# Side-chain recognition between a nanobody and a plant SWIM-type domain

The target was a SWIM-type domain-containing protein from land plants (Embryophyta), and the sequence used may represent just one domain of it. Its site was a largely helical surface, bordered by loops, that mixed hydrophobic and charged side chains.

Target sequence: MSASSLVADTVWKTIESTQSVTEEQLSILHFLFGKNLERATKIVDQRGVKKISGQPSGRSIFQVVGESRRKEEYFCFPEHYCACYSFFYDIVNRGEQLCCKHQLAARLAAALGAFIDVKVSDEQLALLLIKL

Starting nanobody (VHH): QLQLVETGGGLVKPGGSLRLSCVVSAFGIVFATMAWVRQAPGKELEWVSSIRVVGRVIYYEDSVKGRFTISTDNAKNTLYLQMSSLKPEDTAVYYCARGHLWDTDPEDIHWGQGTQVTVSS

Backbone model:
Amino acid sequence: MSASSLVADTVWKTIESTQSVTEEQLSILHFLFGKNLERATKIVDQRGVKKISGQPSGRSIFQVVGESRRKEEYFCFPEHYCACYSFFYDIVNRGEQLCCKHQLAARLAAALGAFIDVKVSDEQLALLLIKL
Amino acid sequence: QLQLVETGGGLVKPGGSLRLSCVVSAFGIVFATMAWVRQAPGKELEWVSSIRVVGRVIYYEDSVKGRFTISTDNAKNTLYLQMSSLKPEDTAVYYCARGHLWDTDPEDIHWGQGTQVTVSS
């Protein structure tokens, strides 16, 4: 386990527990994630993160709009998986525990409540997940 | 579309109070630097106050310290300026401005249309 991974985990746990981000925490995340953090904060501010919740189960997934002109949308489980190219290329292939910008955006939005809340039936949620 | 809409201006007597609001549409304010800037008749733009919303890092121009309070309500996507102990020299059009916290280019700053504040007997 790398020192960077331990620092990131500690910062995330604090952000998630307090549901807030301090200037110091943001600086640490920026040091660790660089441009991906900058891009993630822009995605969050541009209302690019949706939390899609199924009813009545309450299960949810995050959908994050990409930055490209096509505005492609990616399903994202903040700590574990994103369907984007960068997740597979930079994270999986390189063996790094660092997150792609979509994972960072989803995690920030979830912790801060800064997402568009979308409620669907559990059937509709299942149809969305089949396309993963 | 990103839009900033200021309200709450008006006519008030010296010593009075007003609360300005700036509602931001389309974009959030959580990772923004928000600012109030004013322009008195025939004068240049004067920066009044700013807030870096994450971390709540707040700055005031010296002439308004202790009299004006900047704040946000992130749930309502709204910036406020509580003005008290108003003086005739506070008379101006007050503008809301928004920049993303990583952006340094002045062209990336978005401006509202302004709201008139008049302090007169």
């Amino acid at each position: 386990m790398s020192a960077s991974s331990l620092v990131a985990d500690t910062v995330w746990k604090t952000i998630e527990s307090t549901q807030s981000v301090t200037e110091e925490q943001l600086s640490i995340l920026h040091f660790l994630f660089g441009k991906n953090l900058e891009r993630a904060t822009k995605i969050v501010d541009q209302r690019g993160v949706k939390k899609i919740s199924g009813q009545p189960s309450g299960r949810s997934i995050f959908q994050v709009v990409g930055e490209s002109r096509r505005k492609e949308e990616y399903f994202c489980f903040p700590e574990h998986y994103c369907a984007c190219y960068s997740f597979f290329y930079d994270i999986v292939n390189r063996g790094e525990q660092l997150c792609c910008k979509h994972q960072l955006a989803a995690r920030l939005a979830a912790a801060l409540g800064a997402f568009i809340d979308v409620k669907v039936s559990d059937e509709q949620l299942a149809l969305l997940l089949i396309k993963l | 579309q990103l839009q900033l809409v200021e309200t709450g201006g008006g006519l008030v007597k010296p010593g009075g109070s007003l609360r300005l609001s700036c509602v931001v549409s389309a974009f959030g304010i959580v990772f923004a630097t928000m600012a109030w800037v004013r322009q008195a008749p025939g004068k240049e733009l004067e920066w009044v106050s700013s807030i870096r919303v994450v971390g709540r890092v707040i700055y005031y121009e010296d002439s308004v310290k202790g009299r004006f309070t900047i704040s946000t309500d992130n749930a309502k996507n709204t910036l406020y300026l509580q003005m008290s102990s108003l003086k005739p020299e506070d008379t101006a059009v007050y503008y809301c401005a928004r920049g993303h916290l990583w952006d340094t280019d002045p062209e990336d700053i978005h401006w509202g249309q302004g709201t008139q504040v008049t302090v007169s007997s």

Residues are numbered sequentially along each chain, not by an antibody scheme. At the start, the binder's CDR1 loop lay around target D45, CDR2 faced target V21, E23 and L26, and CDR3 reached across the helices from L26 to D45.

All structures and binding changes described here were predicted by computation, and none was measured. Each step applied one or two swaps to the parent, meaning the best design up to that point.

## 1. V54F + V57G

The CDR2 variant V54F + V57G scored far below the parent. Binder V54 had rested against target V21 and L26, and the larger phenylalanine also reached T22 and E23. Glycine at position 57, however, gave up valine's contact with target E23.

CDR3 changed too: H100 gained hydrogen bonds to the target backbone at T41 and K42, while L101 lost target L26 and W102 lost target L37. The bulky ring or the flexible glycine may have altered how the whole binder sat. Neither swap was kept.

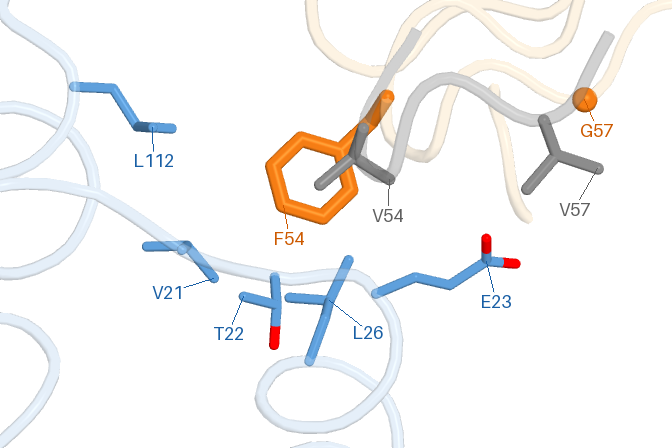
V54F + V57G near target V21, T22, E23 and L26, with old side chains in gray, new ones in orange and target residues in blue. The close-ups each come from a single predicted structure, whose polar contacts are dashed; the text follows the consensus of the predictions, so the two can differ.

## 2. I29V + F31Y

With I29V + F31Y in CDR1, predicted affinity decreased sharply, and the parent stood. Binder I29 had only grazed target D45. F31 had nestled among target T41, V44, D45, L108 and L112, with its backbone hydrogen-bonded to D45. The variant could not be placed reliably, so its contacts were unknown. Tyrosine's hydroxyl may have been costly to bury in this largely nonpolar patch, although I29V could have contributed.

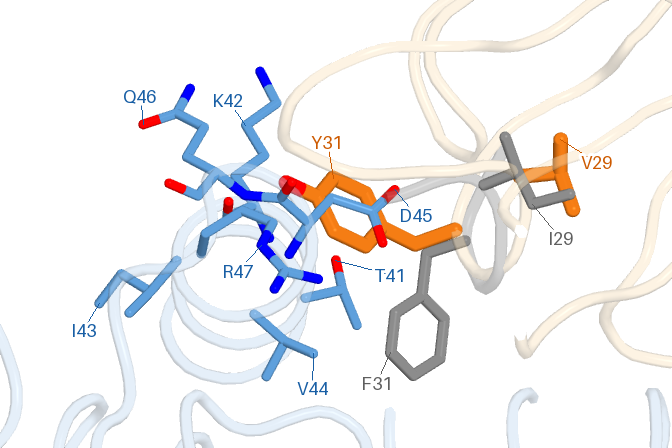
I29V + F31Y laid onto the parent's pose, beside target residues T41 to R47.

## 3. V54H + I58T

V54H + I58T came out ahead in the prediction and became the parent. Histidine preserved valine's packing against target V21 and L26 and added a hydrogen bond to E23. A polar ring plausibly suited this border between hydrophobic and acidic surface. Binder position 58 made no consistent contact as either isoleucine or threonine, but an indirect effect could not be excluded.

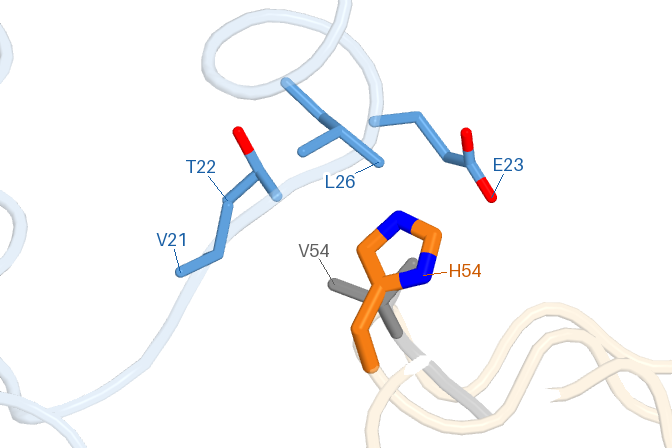
V54H beside target V21, T22, E23 and L26.

## 4. F31M + D103F

F31M + D103F was expected to reduce affinity greatly and was dropped. The first swap put a flexible chain in place of the ring that had lain against target V44, L108 and L112. The second removed the CDR3 carboxylate that had formed a salt bridge with target K42. No dependable bound structure emerged, so the cause could have been poorer hydrophobic fit, the missing charge pair or both.

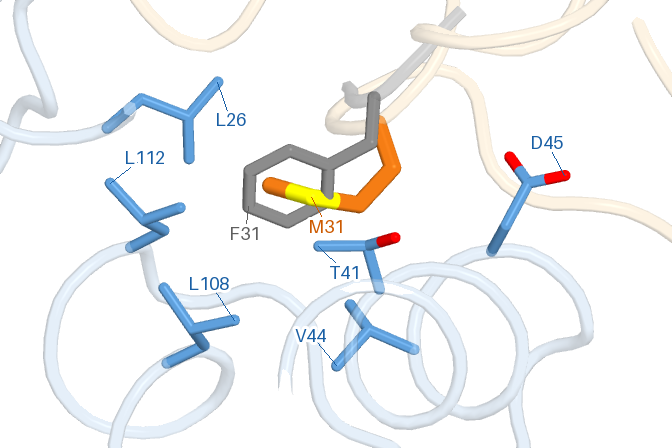
F31M among target T41, V44, D45, L108 and L112.

## 5. F27V + A32P

The CDR1 pair F27V + A32P fell far behind in the prediction and was not kept. In the parent, binder F27 leaned on target Q46 and A32 just brushed D45. The variant's placement was uncertain. Valine has less reach than phenylalanine, while proline restricts the backbone and removes an amide hydrogen. Directly beside binder F31, that restriction might have distorted the loop.

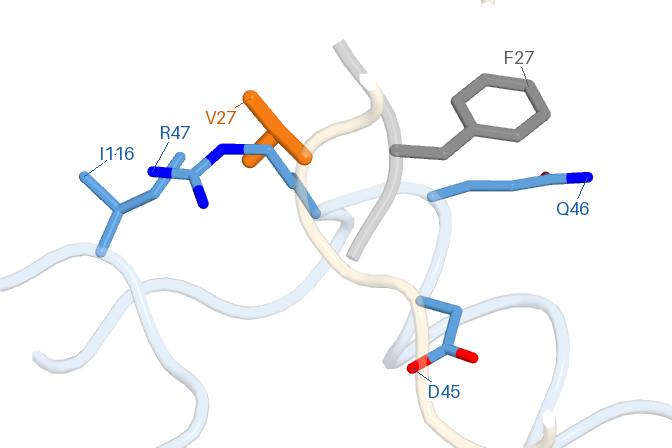
F27V overlaid on the parent's pose, with target D45, Q46, R47 and I116.

## 6. A32S + W102F

A32S + W102F scored about level with the parent, which stayed in place. Serine, like alanine, made only glancing contact with target D45. In CDR3, W102 had packed against target L26, H30, L37 and E38 and hydrogen-bonded to T41. Phenylalanine lost L37 and the hydrogen bond but kept the other contacts and lay against T41. A smaller aromatic ring apparently served here, at least alongside S32.

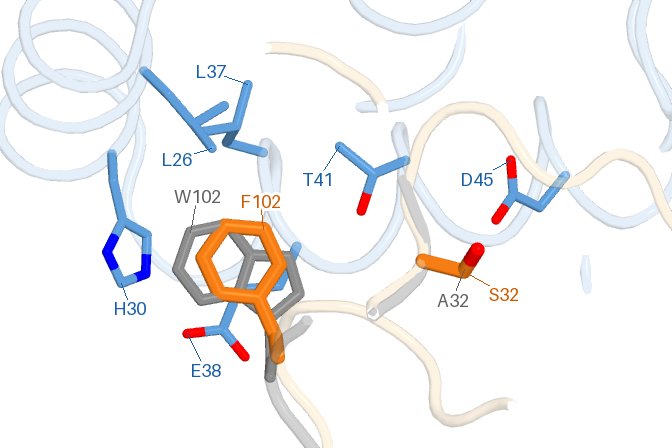
A32S + W102F with target L26, H30, L37, E38, T41 and D45.

## 7. H100A + W102M

Predicted affinity decreased steeply with H100A + W102M, and both CDR3 swaps were discarded. Binder H100 had packed against target T41 and K42, hydrogen-bonding to T41 and to the backbone of K42. Alanine's methyl group cannot form such bonds, and methionine lacks the flat face that W102 had presented to target L26 and H30. Either loss may have mattered, but the modelled complex was too uncertain to show new contacts.

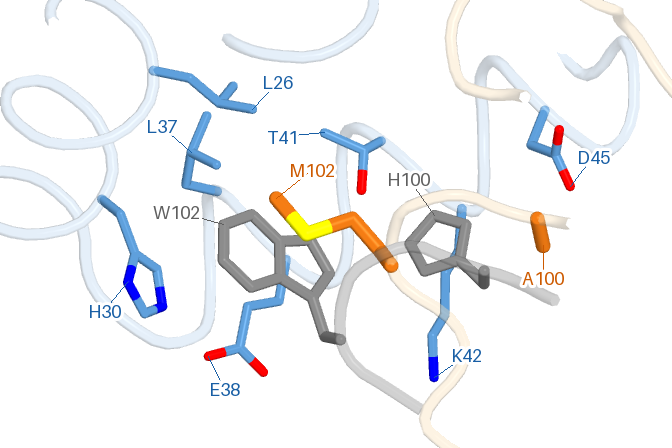
H100A + W102M facing target L26, H30, E38, T41 and K42.

## 8. I29N + F31V

I29N + F31V scored far below the parent and was set aside. It had no well-defined position on the target. Valine is hydrophobic but was probably too short to fill the space F31 had occupied between target T41, V44, L108 and L112. Binder I29 had scarcely met the target, so any harm from the polar asparagine may have come through the shape of CDR1.

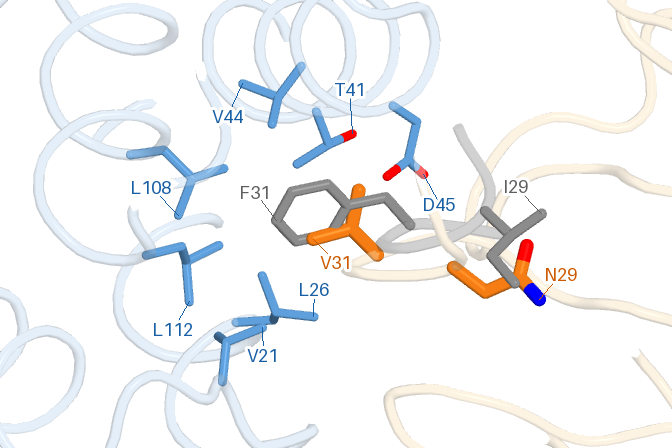
I29N + F31V near target T41, V44, D45, L108 and L112.

## 9. G28R

The single swap G28R was expected to enhance affinity and was carried forward. Glycine had offered only a backbone-to-backbone hydrogen bond with target D45. Arginine retained that bond, packed against D45, R47 and A114, and hydrogen-bonded to the backbone of F115. Its long side chain thus extended CDR1 onto neighbouring target loops. The added contacts apparently outweighed any repulsion from the nearby positive charge of target R47.

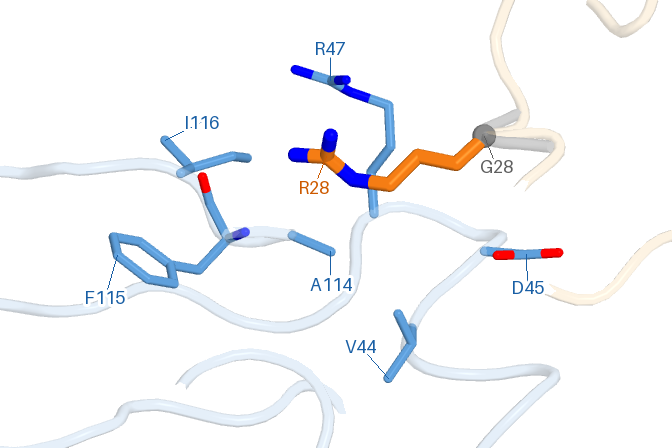
G28R beside target D45, R47, A114 and F115.

## 10. H54V + G55T

Predicted affinity increased with H54V + G55T, making this variant the parent. Back as valine, binder position 54 touched target V21 but lost L26 and the hydrogen bond to E23. Next door, glycine had only skimmed V21 and E23, whereas threonine packed against T22 and E23 and made its own hydrogen bond to E23. That bond had in effect moved one residue along CDR2. The added packing may explain the gain, although neither swap was tested alone.

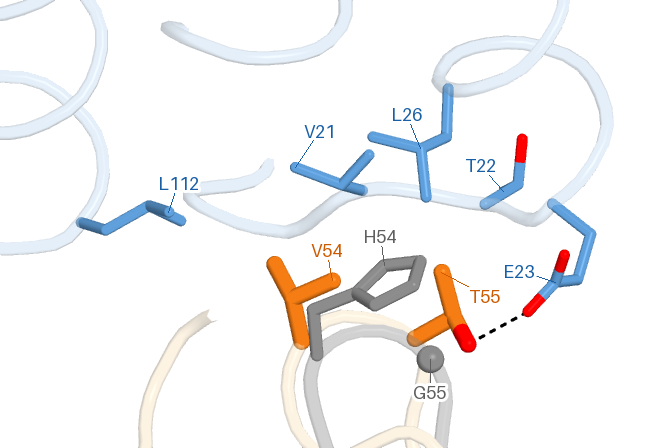
H54V + G55T with target V21, T22, E23 and L26.

## 11. R52K + V54T

R52K + V54T came out behind in the prediction and was not adopted. Lysine kept arginine's salt bridge to target E23 but lost the packing against it. Threonine still touched target V21, with a hydroxyl replacing one of valine's methyl groups. Looser contact at E23 and a poorer match to nonpolar V21 were both plausible causes, which this step alone could not separate.

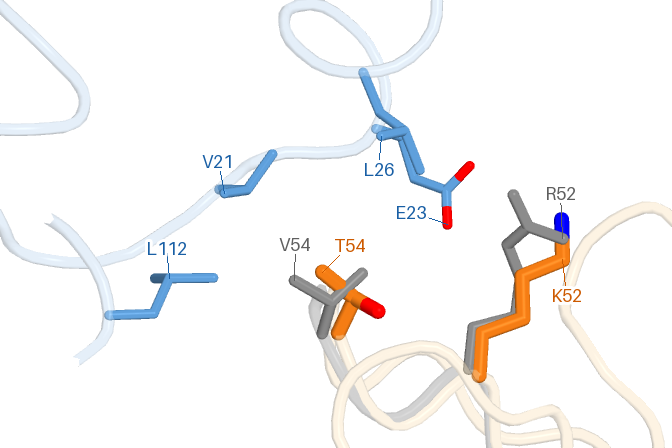
R52K + V54T near target V21, E23 and L26.

## 12. F27K

F27K left predicted affinity essentially unchanged, and the parent was retained. Phenylalanine had rested on target Q46, whereas lysine only grazed D45 and Q46. Binder R28 also lost its packing against target R47. These losses carried no clear cost, which suggested that the ring at position 27 was dispensable and cast more suspicion on A32P in step 5.

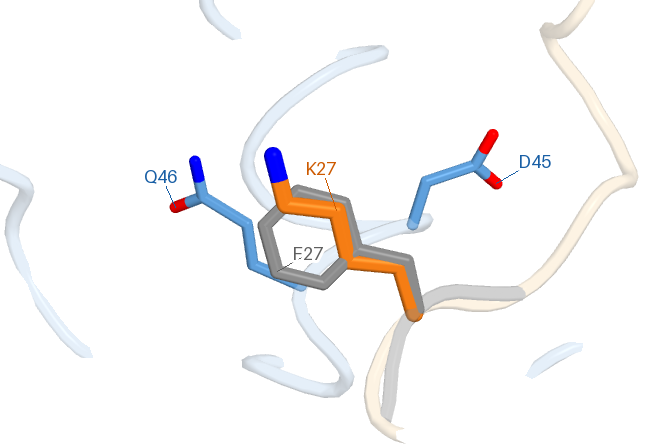
F27K beside target D45 and Q46.

## 13. F27E + H100V

The combination F27E + H100V scored far below the parent and was rejected. No trustworthy binding geometry was obtained. Binder H100 had fitted against target T41, K42 and D45, and valine could not reproduce its hydrogen bonds to T41 and the K42 backbone. As in step 7, loss of the histidine was a likely factor, but glutamate at position 27 might also have been repelled by target D45.

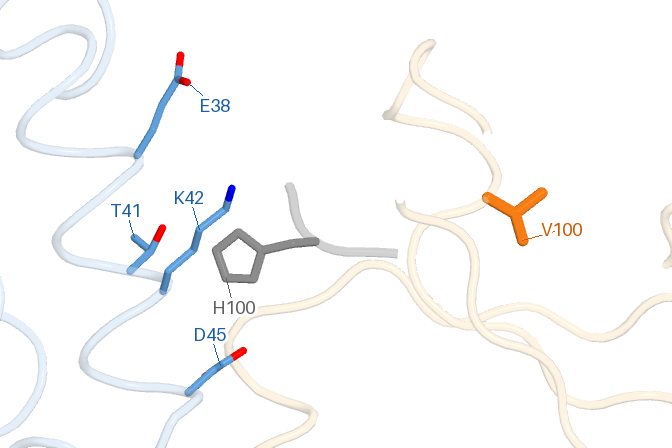
H100V superimposed on the parent's pose, with target E38, T41, K42 and D45.

## 14. R52K

On its own, R52K came out about even in the prediction, so the parent kept its arginine. Lysine maintained both the salt bridge and the packing with target E23, suggesting that either positive side chain would serve. The decline in step 11 therefore pointed to V54T, acting alone or together with the lysine.

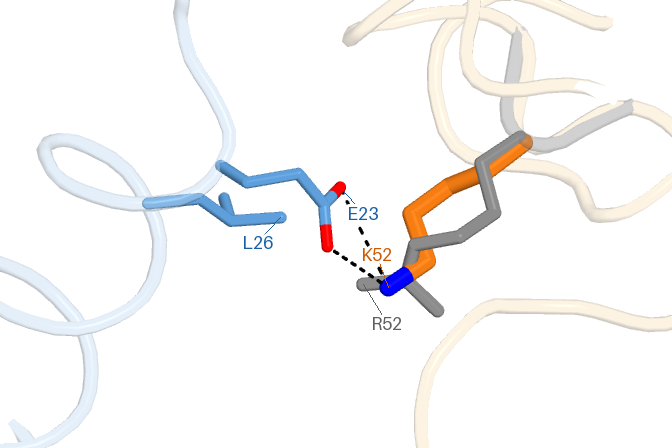
R52K next to target E23 and L26.

## 15. F31T + W102Y

A large decrease in predicted affinity followed F31T + W102Y, and neither swap was retained. The variant could not be positioned with confidence. Small, polar threonine seemed a poor substitute for F31 against target V44, L108 and L112. Tyrosine kept an aromatic ring where W102 had covered target L26, H30, L37, E38 and T41. Since phenylalanine had been tolerated there, F31T was the likelier cause, though the tyrosine hydroxyl could have added to it.

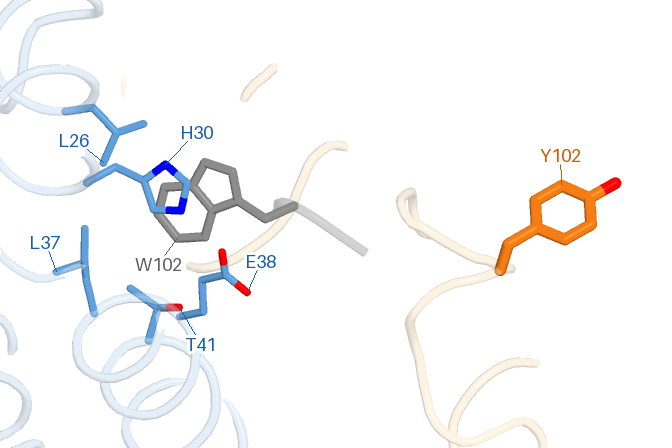
W102Y laid onto the parent's pose, among target L26, H30, L37, E38 and T41.

## 16. F27R + W102Q

F27R + W102Q was expected to reduce affinity severely, leaving the parent in place. Arginine traded the packing on target Q46 for faint contact with D45 and R47. Glutamine made no lasting contact with the surface that tryptophan had covered.

Elsewhere, binder R28 lost its packing on target R47, H100 its hydrogen bond to the K42 backbone, and D103 its salt bridge with K42. Position 27 had already accepted a positive residue, so the missing aromatic ring at 102 was the more probable explanation.

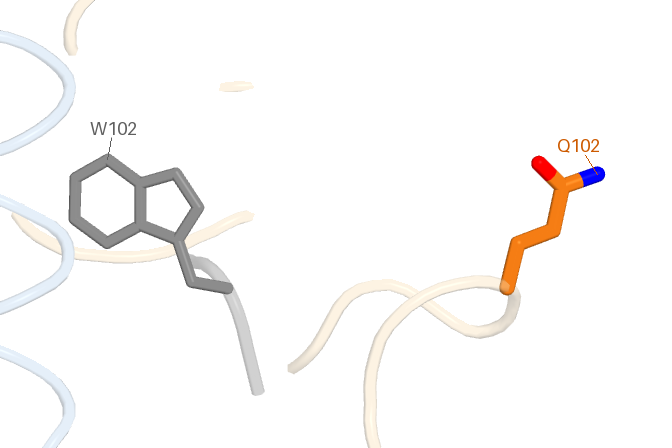
W102Q with the parent laid onto the variant's pose, where no target residue was near enough to draw.

## What the predictions favored

The best design was the parent formed in step 10. It differed from the start by G28R + G55T + I58T, scored far above it and had a confidently modelled interface.

Final sequence: QLQLVETGGGLVKPGGSLRLSCVVSAFRIVFATMAWVRQAPGKELEWVSSIRVVTRVTYYEDSVKGRFTISTDNAKNTLYLQMSSLKPEDTAVYYCARGHLWDTDPEDIHWGQGTQVTVSS

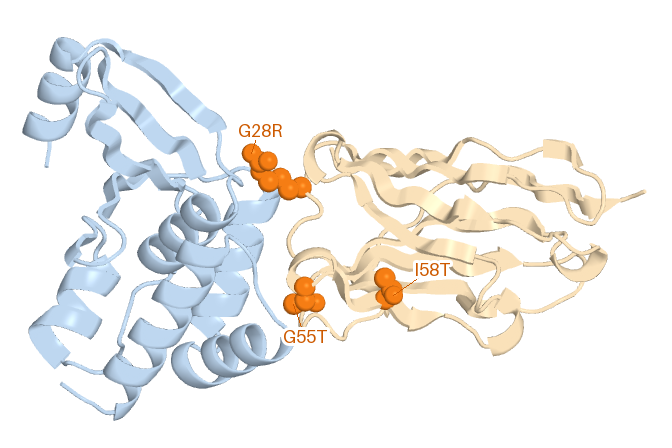
The whole final complex, with the target in pale blue, the binder in pale orange and side chains that differ from the start as orange spheres.

The predictions favored two aromatic anchors on the binder: phenylalanine at 31 against target V44, L108 and L112, and tryptophan or perhaps phenylalanine at 102 against target L26 and H30. Polar contacts accompanied them, with binder H100 hydrogen-bonding to target T41 and the K42 backbone, and binder R98 and D103 pairing with target D45 and K42, respectively.

Around this core, they favored arginine at binder position 28, reaching target A114 and F115. Target E23 was best met by a positive residue at 52 and a nearby hydrogen-bond donor such as T55, with binder V54 covering target V21 and binder V57 resting on E23. Position 27 accepted lysine as well as phenylalanine.

The changes to avoid were replacing F31 or H100, removing the aromatic ring at 102 or the charge at 103, and introducing proline at 32, threonine at 54 or V54F + V57G. These cautions all came from paired swaps, so each residue's share in the predicted loss remained an inference.